The target was a DUF722 domain-containing protein, possibly just one domain of it, with this sequence: MNLRAEYGYLIKALREYPFTKQVERRIEEIHCPVAKNGNDPNWWIRPQNFTKDPQVLTHLIQLECDPLLSKWRRQYKAITEMIEETDSVHWKIIKAVYIHNELTVEGALNRYGNGEKTYGYKNIIRPFFEKLEQKIDVIAANERINISFAEK

Its site spanned several helices and loops, mixing hydrophobic and charged surfaces. Against it stood an 89-residue minibinder: SDKDDMEFAKLFYEYRRLSHAIADAKNFNKAKELRKAHREFMAFMRKNRKEMRAGFKKLSPKKKSQVRAILKKKRAQLRAIIKKHGLPN

Predicted structure:
């Protein structure tokens, strides 16, 4: 019934897009817990570091297999596609209501001129979250199918 | 051995970097960058395919299984992008 309760996990994903600090922290945990800074998001895996880390292949495998990084990559891809495919006015409404918490649904619809609350909910907000959920599910399913199908 | 792993890691890293460049160019609808990234990936594969296979065979059974799964996943993702955008194989 409550859309925030129904799609809370997607709202969290939207607020954390593009997930830079969480991704960087997880990469540091996997690859090099002692590295002293640099804000270079690729510092952890540079060719010049291969002779310094006898576990480099293990760390590369961990980065590709890490369930949190895989989850965040799927969400990132799905949200990037949603931004590209969603009407710019509809996207402004989603940002104002669910990402920035600046406006109510009714307030955002009044500001951006998309009519009454019932229309906005049925034609803008619910379809956005349903489509986003479908994109994430399709990406995850394709990953499983492609692994099973890719034989040699 | 650690030496075998480090040698293979050089090739695996470059494979990963180039495959991600293709996926990123697709995700951001950058057609010129997609064609460039694809050309670089194909050039890498033409040059390094035999050495990459030889290095893969030297990995432990656990690492072979993990790397095989990753490569199958990335190959399937790249094939879909290549077909959708009419790129040469």
């Amino acid at each position: 019934m409550n859309l925030r309760a129904e799609y809370g996990y997607l709202i969290k994903a939207l607020r954390e897009y593009p997930f830079t600090k969480q991704v960087e922290r997880r990469i540091e945990e996997i690859h090099c817990p002692v590295a002293k800074n640099g804000n270079d998001p690729n510092w952890w895996i540079r060719p010049q570091n291969f002779t310094k880390d006898p576990q480099v292949l293990t760390h590369l495998i961990q980065l590709e297999c890490d369930p949190l990084l895989s989850k965040w990559r799927r969400q990132y891809k799905a949200i990037t596609e949603m931004i590209e495919e969603t009407d710019s006015v509809h996207w402004k409404i989603i940002k104002a209501v669910y990402i920035h918490n600046e406006l109510t649904v009714e307030g955002a619809l009044n500001r951006y001129g998309n009519g009454e609350k019932t229309y906005g909910y049925k034609n803008i907000i619910r379809p956005f979250f349903e489509k986003l959920e479908q994109k994430i599910d399709v990406i995850a399913a394709n990953e499983r199918i492609n692994i099973s199908f890719a034989e040699k | 051995s650690d030496k075998d792993d480090m040698e293979f890691a050089k090739l695996f890293y470059e494979y990963r970097r180039l495959s991600h460049a293709i996926a990123d160019a697709k995700n951001f609808n950058k057609a010129k960058e997609l064609r460039k990234a694809h050309r670089e990936f194909m050039a890498f594969m033409r040059k390094n395919r035999k050495e990459m296979r030889a290095g893969f065979k030297k990995l432990s059974p656990k690492k072979k299984s993990q790397v095989r799964a990753i490569l199958k996943k990335k190959r399937a993702q790249l094939r879909a992008i290549i077909k959708k955008h009419g790129l040469p194989n």

The binder's first helix lay along target F50, P54, V56, L57 and L60, while its third helix met I61, E64 and C65. Every structure and binding effect described here was computed, not measured. Each design added binder mutations to the incumbent, the best design so far, and they were carried forward only if it became the new incumbent.

The first design combined M6N and K72S. M6 had touched target T51 and P54; K72 had no steady partner. The affinity prediction was a steep decline from the incumbent. No reliable pose emerged, perhaps because polar asparagine could not replace methionine's hydrophobic packing.

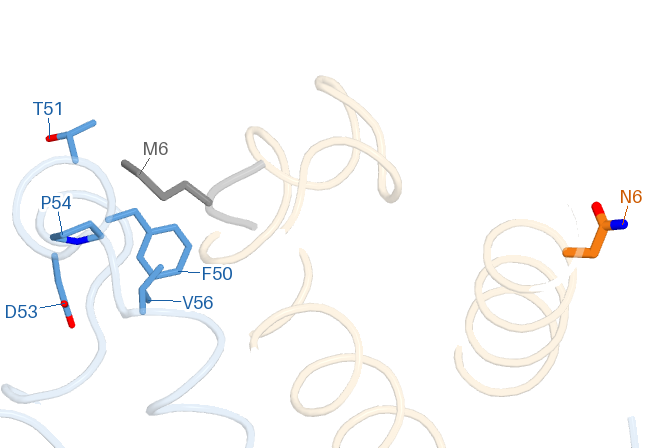
M6N overlaid on the earlier pose near target T51 and P54, with the old side chain gray, the new orange and target residues blue. Dashes in these pictures mark polar contacts in a single prediction; the text goes by what most predictions agree on, which may be fewer bonds.

Next came K10E and K73A. K10 had rested on target F50, while K73 grazed E143. The pair likely made a far looser binder. Its placement was uncertain, but glutamate may have covered the aromatic ring less well than lysine's long stem.

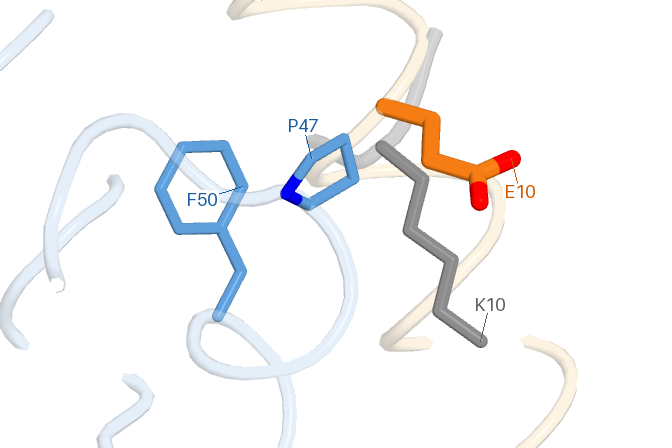
K10E beside target P47 and F50.

Q66F changed a residue lying against target I61, and K72L an unengaged one. With both in place, predicted affinity fell sharply. The binder found no dependable position; possibly the rigid ring crowded I61.

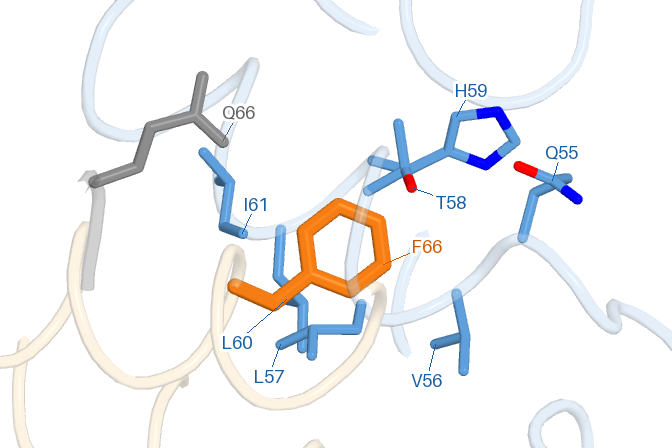
Q66F overlaid on the earlier pose near target L57 and I61.

K63I altered another neighbor of target I61, alongside K72F. The computed verdict was a large decline, with no trustworthy pose. All three designs mutating K72 had also changed an interface residue, so the lysine's own importance remained unclear.

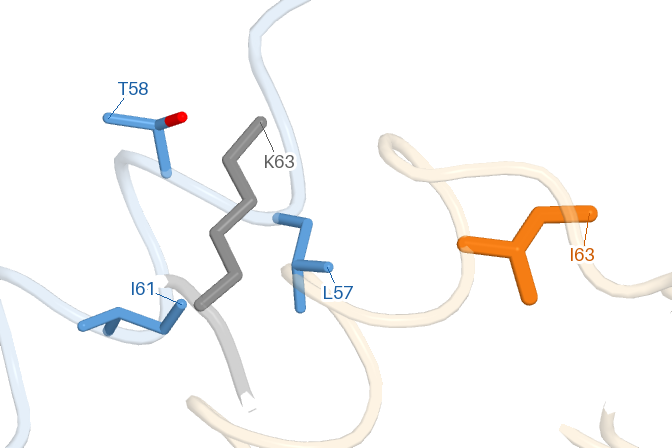
K63I overlaid on the earlier pose near target T58 and I61.

R16L was paired with A23I. R16 had formed a salt bridge with target E64 but sat near the like-charged R73; A23 made no steady contact. The result was likely a far tighter binder, and it became the incumbent. In a shifted pose, L16 nestled against target L60 and E64, while I23 stayed unengaged. Binder H20 gained a hydrogen bond to target E64, binder M6 and Y13 reached target K52 and R46 respectively, and binder K63 left target I61. Trading charge repulsion for hydrophobic packing plausibly outweighed the lost salt bridge, though neither mutation was tested alone.

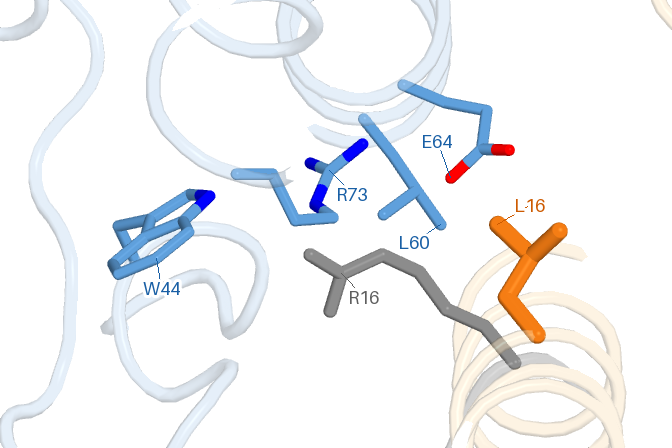
R16L among target L60, E64 and R73.

N27D and F28L followed. N27 had brushed target E81, I139 and N142, while F28 lay against K77, T80 and E81. When these went in, predicted affinity rose, making this design the incumbent. D27 formed a salt bridge with target K77 and touched I139; L28 kept only the K77 contact. The new charge pair offered a likely explanation, although the smaller leucine may have contributed.

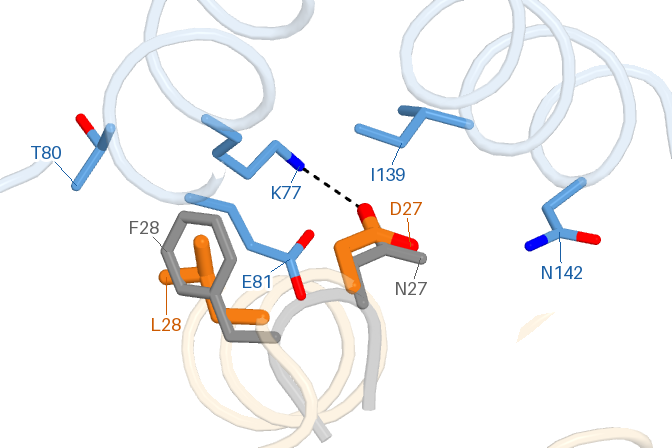
N27D and F28L near target K77, E81 and I139.

The next design carried M6F and L16F. M6 had contacted target F50 through P54, plus V56, and L16 had leaned on E64. Modelled affinity dropped far below the incumbent's. F6 retained only target D53, P54 and V56, while F16 still met E64. A stiff ring probably followed the target loop less well than flexible methionine.

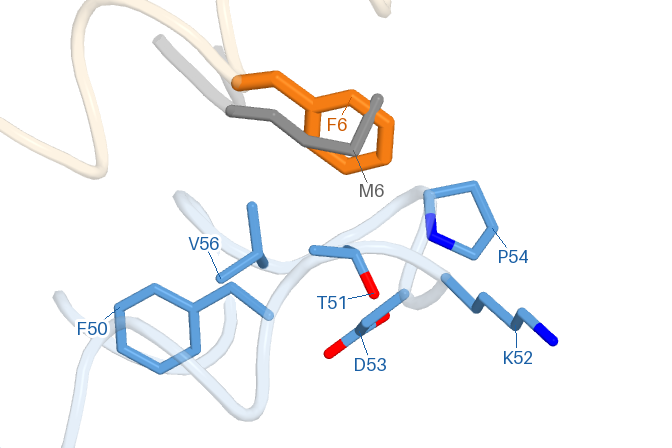
M6F beside target F50 through P54 and V56.

K26F and N29Q replaced a faint contact with target N142 and a hydrogen bond to target E81, respectively. They likely loosened binding greatly. The pose was unresolved, but the longer glutamine may have misaligned that hydrogen bond.

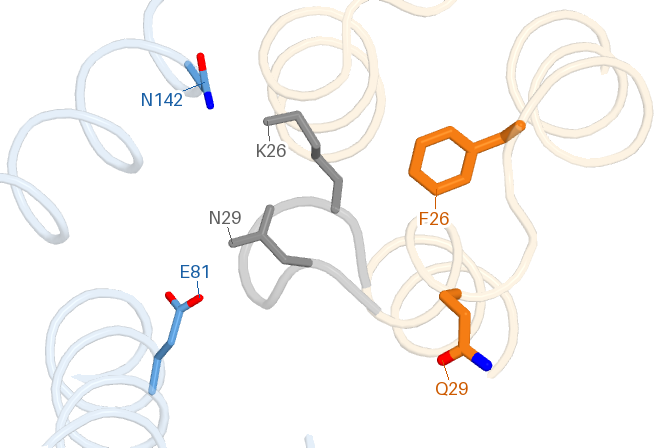
K26F and N29Q overlaid on the earlier pose near target E81 and N142.

L16E changed the leucine against target E64, and F56D a second-helix residue without a steady target partner. Once they were introduced, expected affinity plunged. No convincing complex formed. Glutamate may have repelled target E64, and aspartate may have disturbed the binder's own fold.

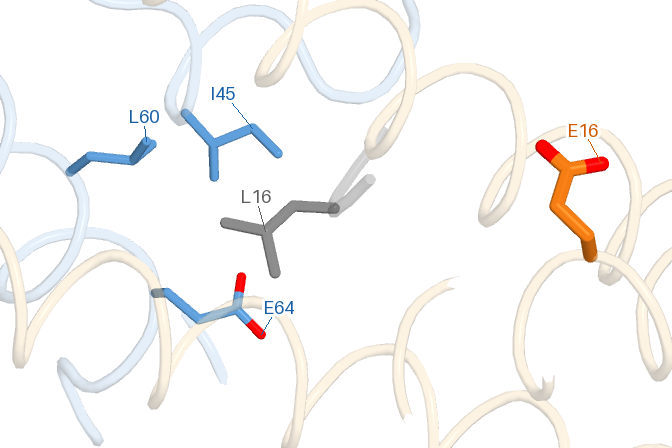
L16E overlaid on the earlier pose near target L60 and E64.

A9G came with R17H. A9 had sat among target F50, V56 and L57; R17 had skimmed R46. The prediction was a decline from the incumbent. G9 only grazed target F50, V56 and L60, H17 still skimmed R46, and binder M6 lost target F50 and T51. Removing alanine's methyl group probably left a gap and made the helix less stable.

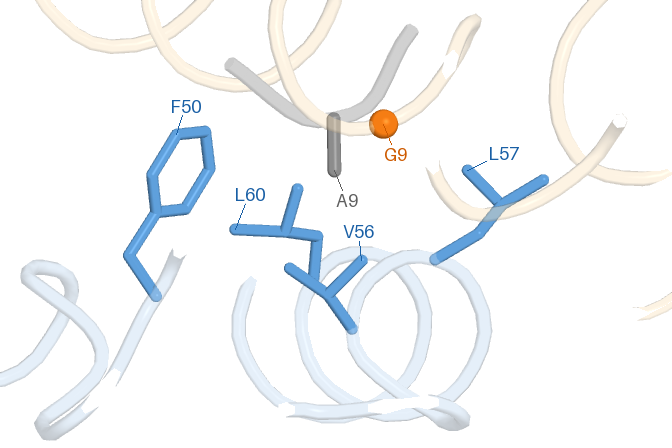
A9G among target F50, V56, L57 and L60.

D27W replaced the salt-bridge partner of target K77, while R53K changed a residue off the interface. Together they likely made a looser binder. W27 touched target K77, V138 and I139, and L28 gained target T80, but the bridge vanished and binder D24 no longer pressed against K77. Added bulk apparently could not repay the lost charge pairing.

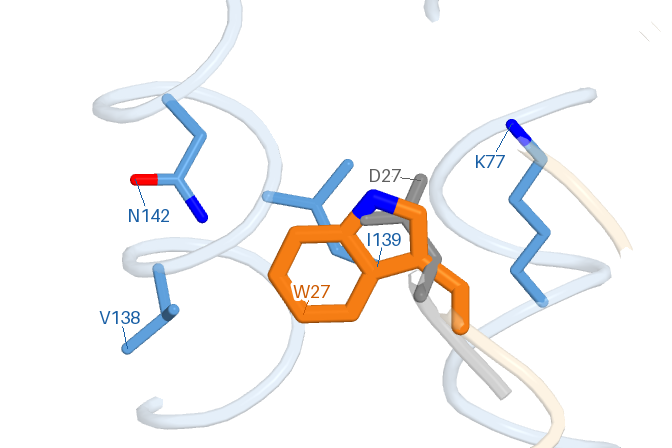
D27W near target K77, V138 and I139.

D24N and R68P were tried together. D24 had also formed a salt bridge with target K77, whereas R68 scarcely reached E151. With this pair, computed affinity fell steeply, and no pose could be trusted. Neutralizing the aspartate, putting proline into a helix, or both could have been responsible.

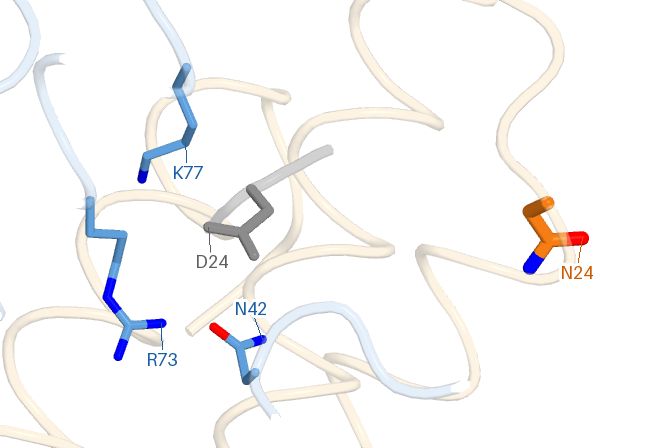
D24N overlaid on the earlier pose near target R73 and K77.

R17Q and D24Y revisited the light contact with target R46 and the bridge to target K77. The forecast was a large decline in affinity. The binder's position was again doubtful, but two designs now suggested that position 24 benefited from a negative charge.

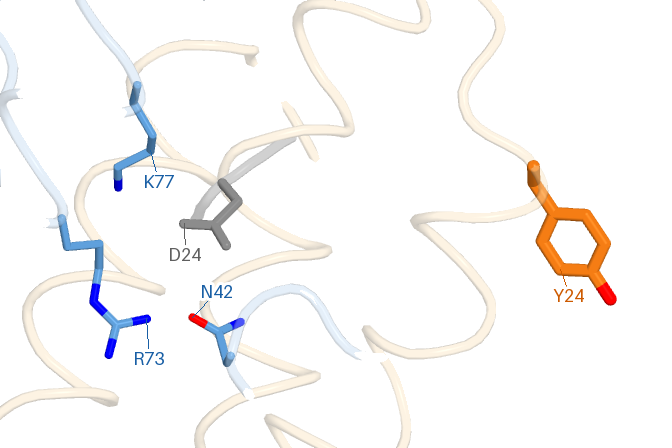
D24Y overlaid on the earlier pose near target R73 and K77.

H20F was joined by R68F. H20 had hydrogen-bonded to target E64 and R73, while R68 lay at the fringe, by target E151. This was likely a much looser binder. F20 still touched both of histidine's partners, F68 had none, and binder K72 and K73 picked up target A150 and I147. Phenylalanine's inability to make those hydrogen bonds probably mattered more than the added contacts.

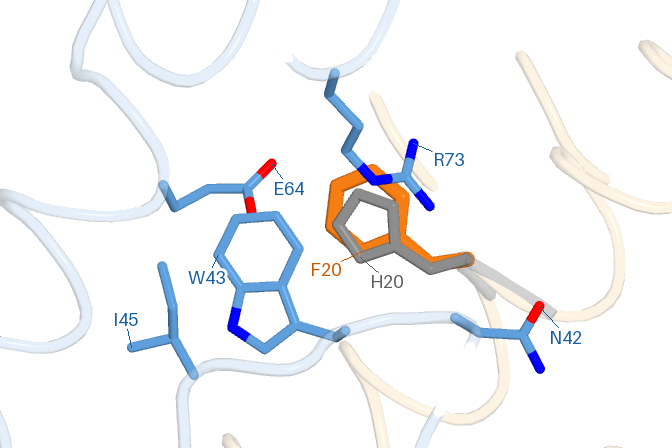
H20F beside target E64 and R73.

A9S and L28V changed the alanine against target F50, V56 and L57 and the leucine against target K77. On adding them, predicted affinity dropped heavily. The binder adopted a different pose, with S9 touching target P47 and hydrogen-bonding to the R46 backbone, and V28 disengaged. A hydroxyl may have suited the original hydrophobic patch poorly, and valine may have been too short.

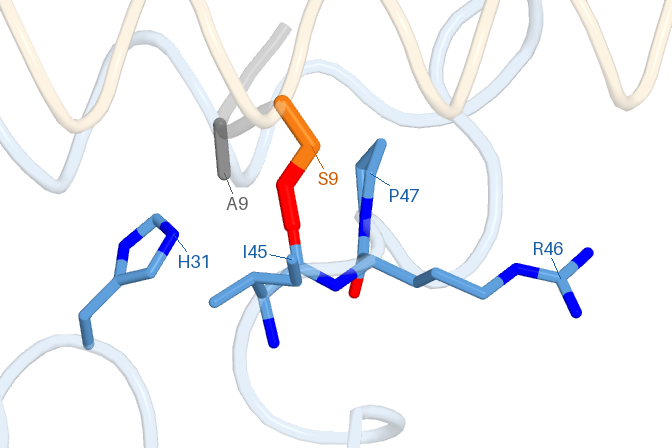
A9S near target R46 and P47, with the old binder overlaid on the new pose.

R17G and L28F altered residues that had brushed target R46 and rested on target K77, respectively. The computed result was a large decline. G17 still brushed R46, and F28 met target K77 and T80. Binder Y13, H20 and K73 gained contacts, but binder M6, D24 and D27 lost packing against target F50, K77 and I139, respectively. Glycine may have loosened the helix, or the ring may have displaced the nearby aspartates.

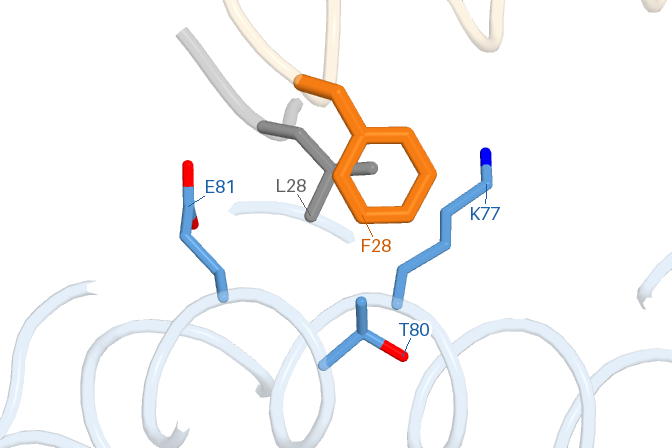
L28F near target K77, T80 and E81.

The best design overall carried R16L, A23I, N27D and F28L, and was predicted to bind far better than the start: SDKDDMEFAKLFYEYLRLSHAIIDAKDLNKAKELRKAHREFMAFMRKNRKEMRAGFKKLSPKKKSQVRAILKKKRAQLRAIIKKHGLPN

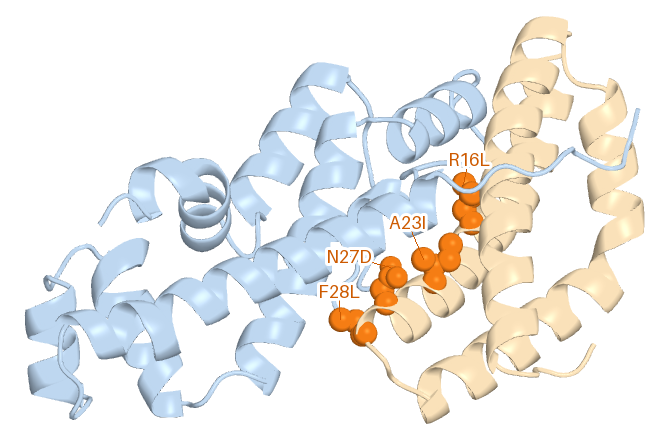
The final complex, with the target pale blue, the binder pale orange and side chains differing from the start as orange spheres.

The predictions favored a first helix that matched the target's chemistry along its length. Against the hydrophobic patch from target F50 to L60, that meant flexible M6 and small, nonpolar A9, supported by F8, K10, F12 and Y13. Near target E64 and R73, it meant a medium-sized, uncharged residue at binder position 16 and hydrogen-bonding H20. Farther along, acidic D24 and D27, with L28, surrounded target K77, and binder N29 hydrogen-bonded to target E81. On the third helix, Q66, V67 and I70 covered target I61, while K74 paired with target E64.

The predictions disfavored charge at binder position 16, loss of either aspartate facing target K77, aromatic rings in place of well-fitted contacts, and glycine or proline within helices. Because mutations always came in pairs, each of these preferences remained an inference.